Designing a minibinder against a ribonuclease P protein

The target is the protein component of ribonuclease P, the enzyme that trims precursor tRNAs, from a Myxococcales bacterium. The site combines an exposed strand edge, the face of a sheet and neighboring helices, with many arginines among its hydrophobic residues. All structures and binding outcomes here come from computation, and none has been measured.

Target sequence: MTETFPKAHRLRFRRQFLRVQRRGRRFDGQHMFLFVARDRAKGRRFGFTVSKKVGKAVTRNQVRRRLREVVRMHRSLFPMGFHYVIVARPKAAKTTFQLLKQDLLQIAQRVSS

Starting binder, 79 residues: DLLEELEFDVEFEGDDPESDEEFLELLREILSDPEMRKEFRELMKEYDIDVEDIDDAQFVAYLLLGVMEFASDAAAARQ

Folding the sequences together gives this model.
Amino acid sequence: MTETFPKAHRLRFRRQFLRVQRRGRRFDGQHMFLFVARDRAKGRRFGFTVSKKVGKAVTRNQVRRRLREVVRMHRSLFPMGFHYVIVARPKAAKTTFQLLKQDLLQIAQRVSS
Amino acid sequence: DLLEELEFDVEFEGDDPESDEEFLELLREILSDPEMRKEFRELMKEYDIDVEDIDDAQFVAYLLLGVMEFASDAAAARQ
């Protein structure tokens, strides 16, 4: 069974990973982190990451869906040309949708500035 | 699923769903290989990422950004 990452892809990915480390930005909120990296192809992608430390599967699904909904409702606050990864902190499971939204949107405004 | 074993829920949303599955496979390969995980954690440490802030969720976030950028470069090369 061949599950190895092709060597050519590994070397290219290593380069891209280092680039994210050097040029990427991290924004810290009360309930999440937002990681941002410039996309040279001028695209836009959103990643949502929720650790099992946040809670049970139902809770994690709820937190992820709330964060995704905030992004959908306010996509214009996330400029094209960047990739975004939103990482839920455990506190995200213990807050309201409105506070979660306010937190993420305040962070998003800092990306633009 | 290997992502469930690693205690993370990960989801993509973007404008190119055709390539998203390829990105997930790449991410799974990296996360399933302890030596690759170690290599990339050491690279994060080398490039002045605060060790106290590095946990598995942040590590996965940086990997995900790298996968997204890797795929975007491949798409641009085809154009």

The binder lays one strand along the target's strand edge and brings three helices alongside. Each round mutates the incumbent, the best binder so far, and mutations carry forward only when the variant replaces it.

Q: What do L64S and D73W do in the binder's third helix?

A: Computed binding holds level. S64 keeps little of the leucine's contact with target V85. W73 gives up a hydrogen bond to target Q16 and a salt bridge to R40, and leans on R12 instead.

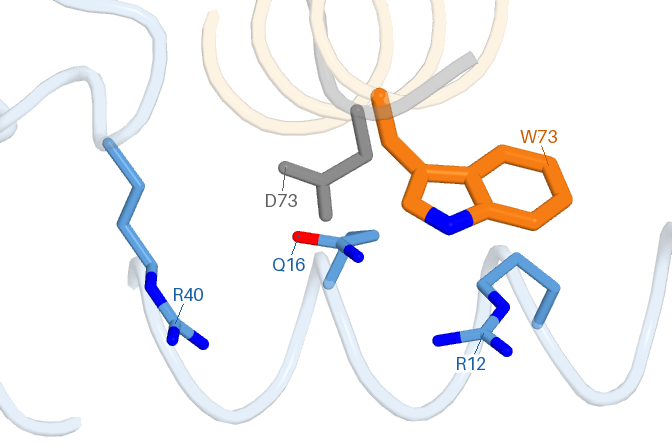
D73W near target R12, Q16 and R40, with the old side chain gray, the new one orange and target residues blue. In every panel, a dashed line is a polar contact in that particular model; only those that persist from model to model count as bonds in the text.

Q: How about M36Q in the second helix and A57L in the third?

A: Computed binding goes down sharply, and the model cannot place the binder reliably. M36 lay against target F5 and R10, while A57 only grazed V87. Either a polar group beside the aromatic ring or crowding at the sheet could be responsible.

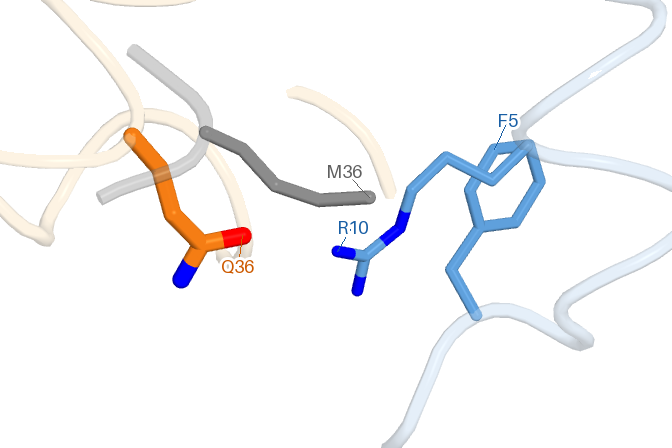
M36Q overlaid on the earlier pose, with target F5 and R10.

Q: What follows from E11K in the strand and E29A in the first helix?

A: Computed binding stays about the same. K11 loses the salt bridges to target R64 and R68 but keeps the backbone hydrogen bond to F48, so those charge pairs look dispensable. Position 29 only brushes target F5 either way.

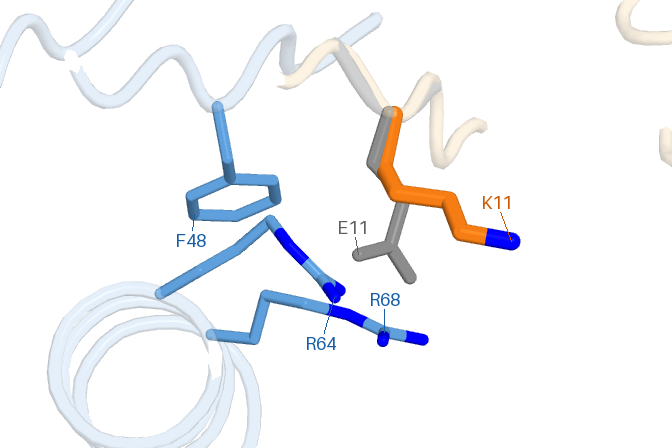
E11K with target F48, R64 and R68.

Q: And D9S in the strand, with V67I in the third helix?

A: There is no real change in computed binding. S9 drops the salt bridges to target R60 and R64 and the backbone bond to V50, while I67 meets target F13 as valine did. The contacts do not explain why those losses cost so little.

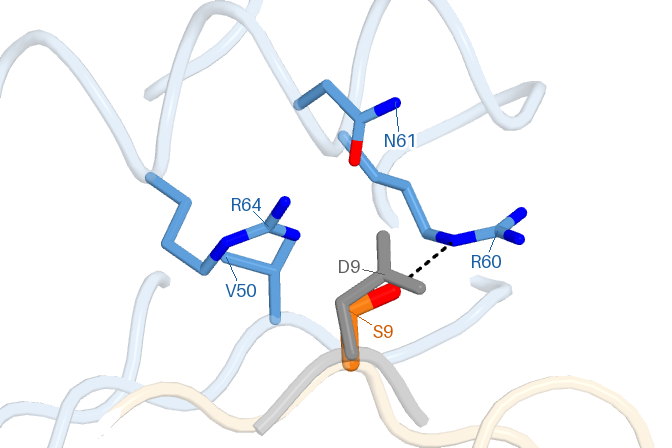
D9S with target V50, R60, N61 and R64.

Q: What happens with E7Q in the strand and M68E in the third helix?

A: Down goes computed binding, leaving the pose uncertain. E7 made a backbone bond to target K52, which glutamine could also make. M68 rested on target R45 and H83, so the likelier cause is a charge forced against the sheet.

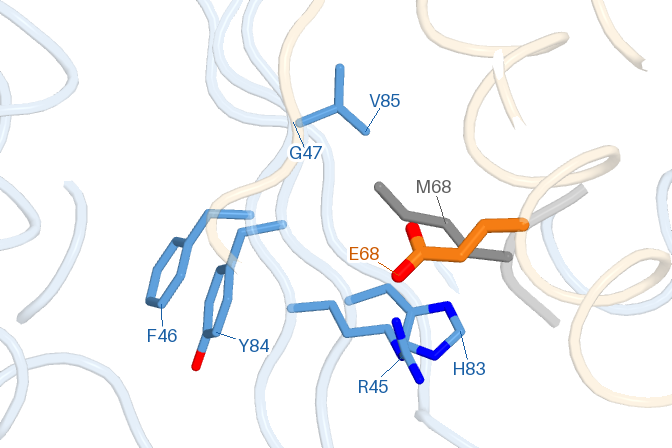
M68E with target R45, F46, G47, H83, Y84 and V85.

Q: What about F40E in the second helix and Q58V in the third?

A: Computed binding goes far down, with no dependable pose. F40 nestled among target F13, R14 and F17, a largely aromatic patch that probably suits glutamate poorly. Valine also cannot supply Q58's hydrogen bond to target R26.

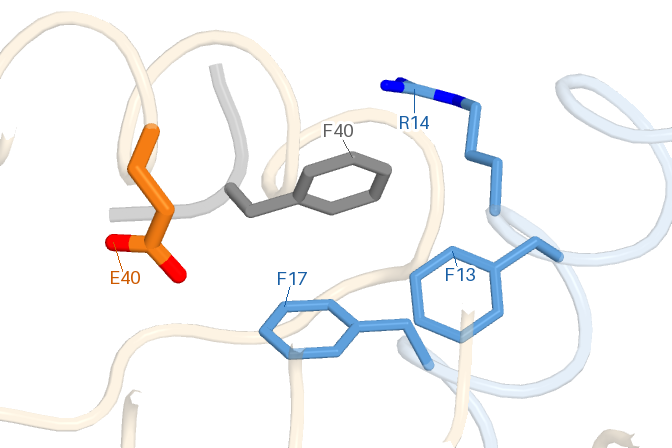
F40E overlaid on the earlier pose, with target F13, R14 and F17.

Q: How do D16S in a loop and F70Y in the third helix fare?

A: They leave computed binding about where it was. Position 16, previously without a steady partner, gains a backbone hydrogen bond with target R45. Y70 keeps the ring against target H9, R12 and F13, hydrogen-bonds to H9 and loses touch with Q16.

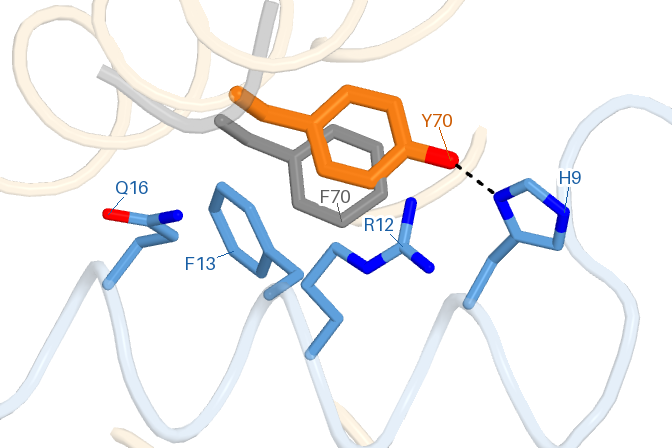
F70Y with target H9, R12, F13 and Q16.

Q: What do two tyrosines do, D53Y in a loop and L65Y in the third helix?

A: They send computed binding steeply down, and no clear pose emerges. D53 hardly reached target R26, but L65 sat enclosed by target V20, F35, A37, H83 and V85. Tyrosine is plausibly too large for that pocket.

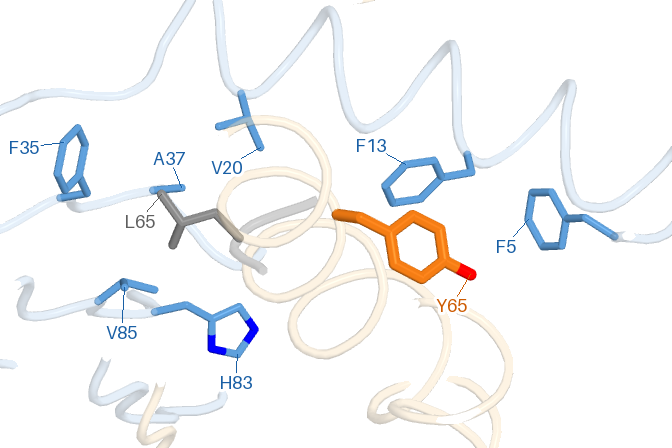
L65Y overlaid on the earlier pose, with target F5, F13, V20, F35, A37, H83 and V85.

Q: What comes of E11I in the strand and Y47A in the second helix?

A: Computed binding goes up, making this the incumbent. I11 trades salt bridges for contact with target F46 and F48, still touching R68, and its backbone bond moves from F48 to F46, suggesting that the strand slides. A47 meets target Q21 where tyrosine met L18. Isoleucine suits both strands and aromatic neighbors, though either mutation could supply the gain.

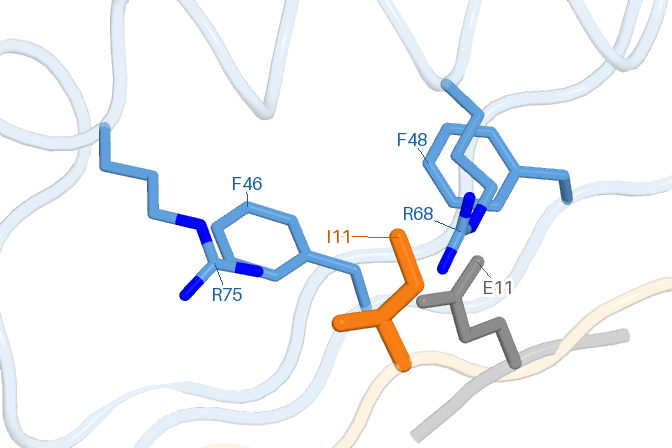
E11I with target F46, F48, R68 and R75, the old binder overlaid on the new pose.

Q: How does the binder take F8V in the strand and Q58E in the third helix?

A: Computed binding goes down a long way, and the placement becomes unreliable. F8 lay against target T49, and Q58 against F33. Valine covers less surface and glutamate puts a charge by a ring, so either could hurt.

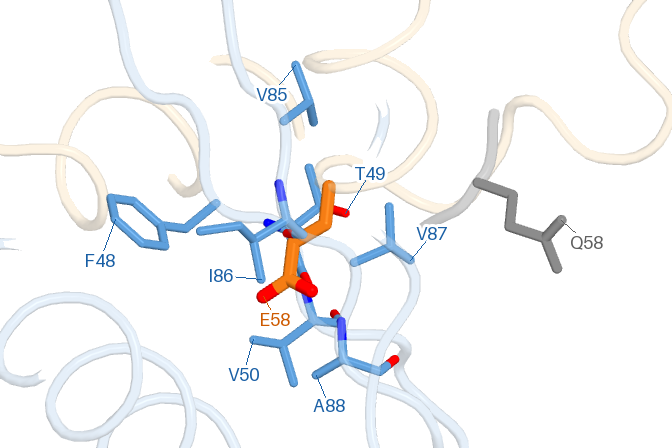
Q58E overlaid on the earlier pose, with target F48, T49, V50, V85, I86, V87 and A88.

Q: What about shortening two strand residues, L6V and E7D?

A: Up goes computed binding, and both mutations join the incumbent. V6 settles against target T49, where leucine only skimmed V50. D7 keeps the salt bridge to target R60 and adds a backbone bond to V50, while binder E5 gains one to K52. Together they appear to zip the strands more closely.

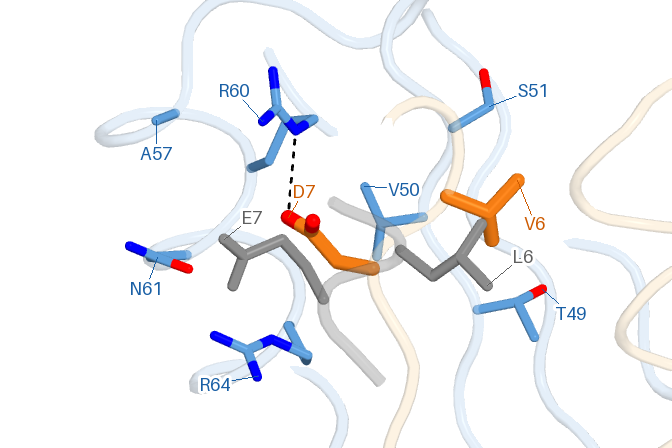
E7D and L6V with target T49, V50, S51, A57, R60, N61 and R64.

Q: What do E5F before the strand and L26F in the first helix change?

A: Computed binding is essentially unchanged. Binder position 5 keeps its bond to target K52, which needs only backbone. F26 reaches target F13 as well as F5, but binder M36 loses target F5, perhaps offsetting that gain.

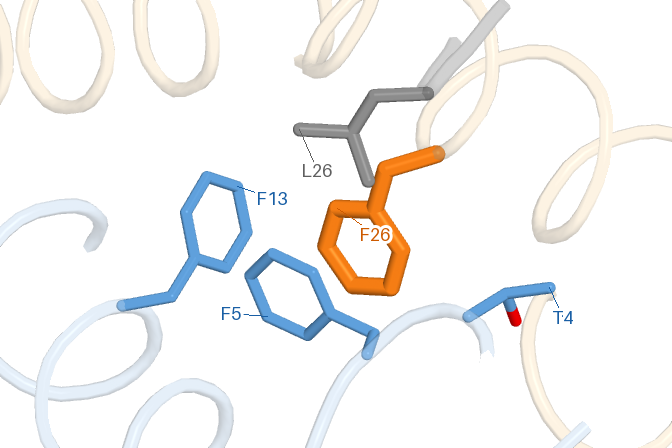
L26F with target T4, F5 and F13.

Q: What if I11E restores the strand's glutamate, alongside Y62N in the third helix?

A: Computed binding goes down heavily, with no trustworthy pose. I11 touched target F48 and R68, and Y62 covered target Q21 and F35. The starting design accommodated E11, which casts suspicion on losing the tyrosine ring, although the strand has changed since.

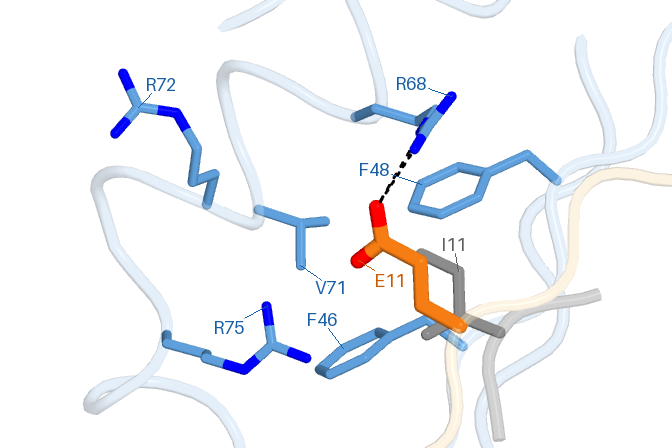
I11E with target F46, F48, R68, V71, R72 and R75.

Q: How about E13D after the strand and A74E in the third helix?

A: Computed binding barely moves. D13 keeps the salt bridge to target R44, adding a backbone bond there and a bridge to R75. E74 pairs with target R12, where alanine had no steady partner. Water may compete for these exposed charges.

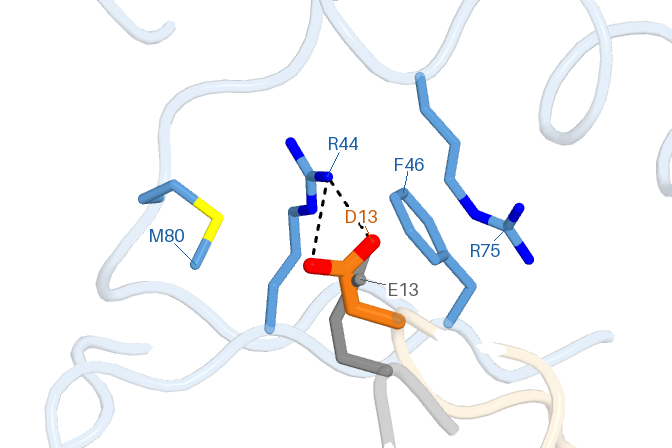
E13D with target R44, F46, R75 and M80.

Q: And A57E with L65V, both in the third helix?

A: The pair leaves computed binding level. E57 adds a hydrogen bond to target S51 and a salt bridge to K53. V65 keeps target V85 and exchanges A37 and H83 for V20, so this pocket seems to accept a smaller residue more readily than a larger one.

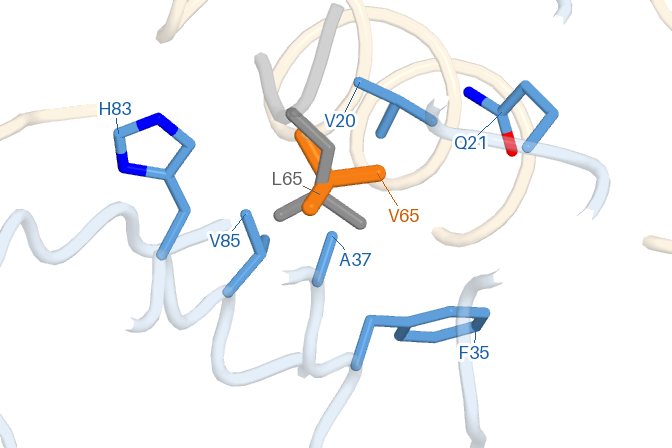
L65V with target V20, Q21, F35, A37, H83 and V85.

Q: What do Q58E and S72F do to that same helix?

A: They bring computed binding down. E58 turns the hydrogen bond with target R26 into a salt bridge but leaves F35. F72 rests on target A41 and R45, sacrificing serine's hydrogen bonds to D39, R45 and H83. Both are plausible costs.

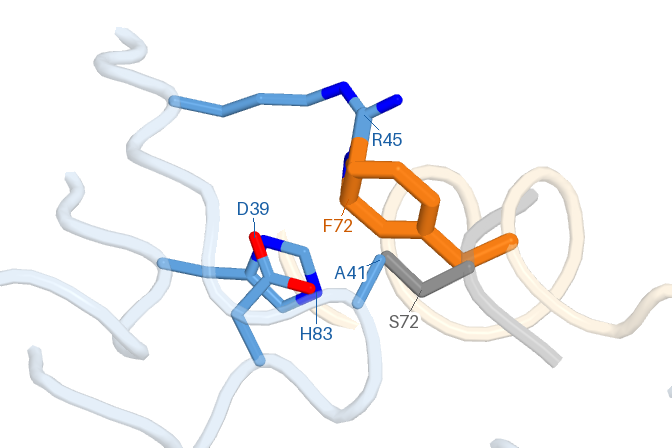
S72F with target D39, A41, R45 and H83.

Q: What results from D9E in the strand with A74E in the third helix?

A: Computed binding goes up, and the variant becomes the incumbent. E9 keeps aspartate's backbone bond to target F48 and salt bridges to R64 and R68, while E74 bridges to R12. A74E brought no gain alongside E13D, so E9's longer reach may matter, though its unchanged contacts cannot confirm that.

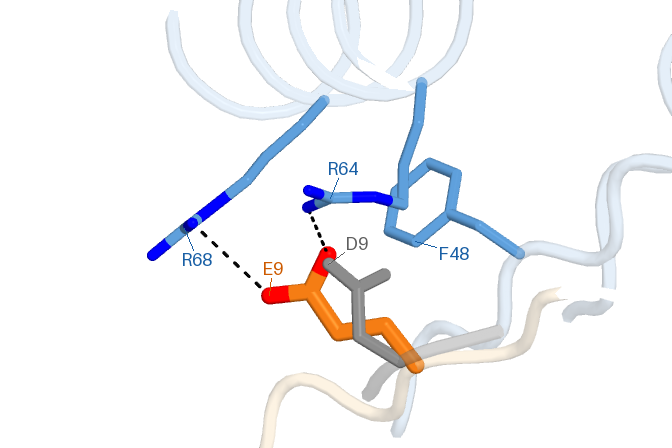
D9E with target F48, R64 and R68.

Q: What about E18V in the first helix and M44L in the second?

A: Computed binding holds steady. Position 18 has no lasting target contact either way. L44 stays on target F17 and also reaches Q21, apparently an even swap of hydrophobic residues.

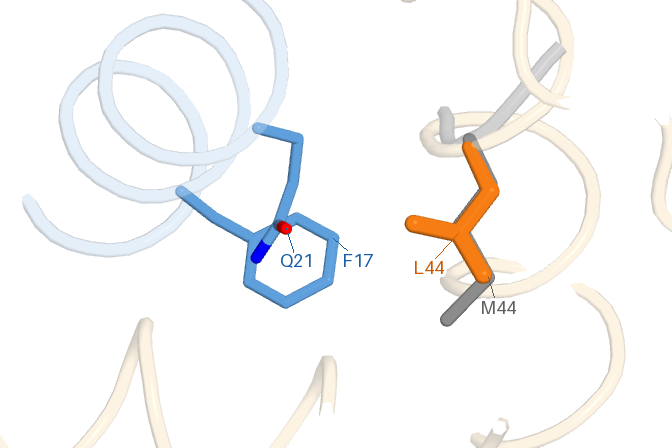
M44L with target F17 and Q21.

The best design overall carries L6V, E7D, D9E, E11I, Y47A and A74E. Its computed binding is far above the start's, and its interface is predicted with confidence.

Final sequence: DLLEEVDFEVIFEGDDPESDEEFLELLREILSDPEMRKEFRELMKEADIDVEDIDDAQFVAYLLLGVMEFASDEAAARQ

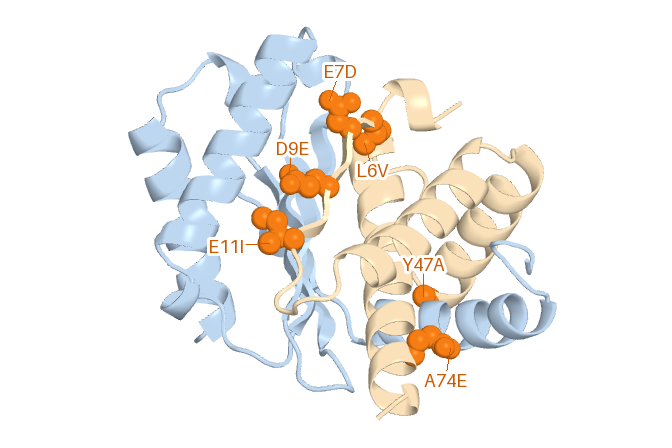
The final complex, target pale blue and binder pale orange, with side chains that differ from the start as orange spheres.

So what does this target want? The predictions favor a binder strand whose positions 5, 7, 9 and 11 pair with the backbone of target K52, V50, F48 and F46. They favor valine at 6, acids at 7 and 9 facing the arginines, and isoleucine at 11 beside target F48.

On the binder's helices, they favor F40 against target F13 and F17, a modest aliphatic residue at 65, and Y62 and M68 against the sheet. Q58 and S72 supply neutral hydrogen bonds, and E74 reaches target R12.

Because mutations came in pairs, individual blame is uncertain. Still, the predictions argue against polar replacements at binder 36, 40, 62 and 68, bulky rings at 65 and 72, shrinking F8, and valine or glutamate at 58. Extra salt bridges are no guarantee of better computed binding, even on a target this rich in arginine.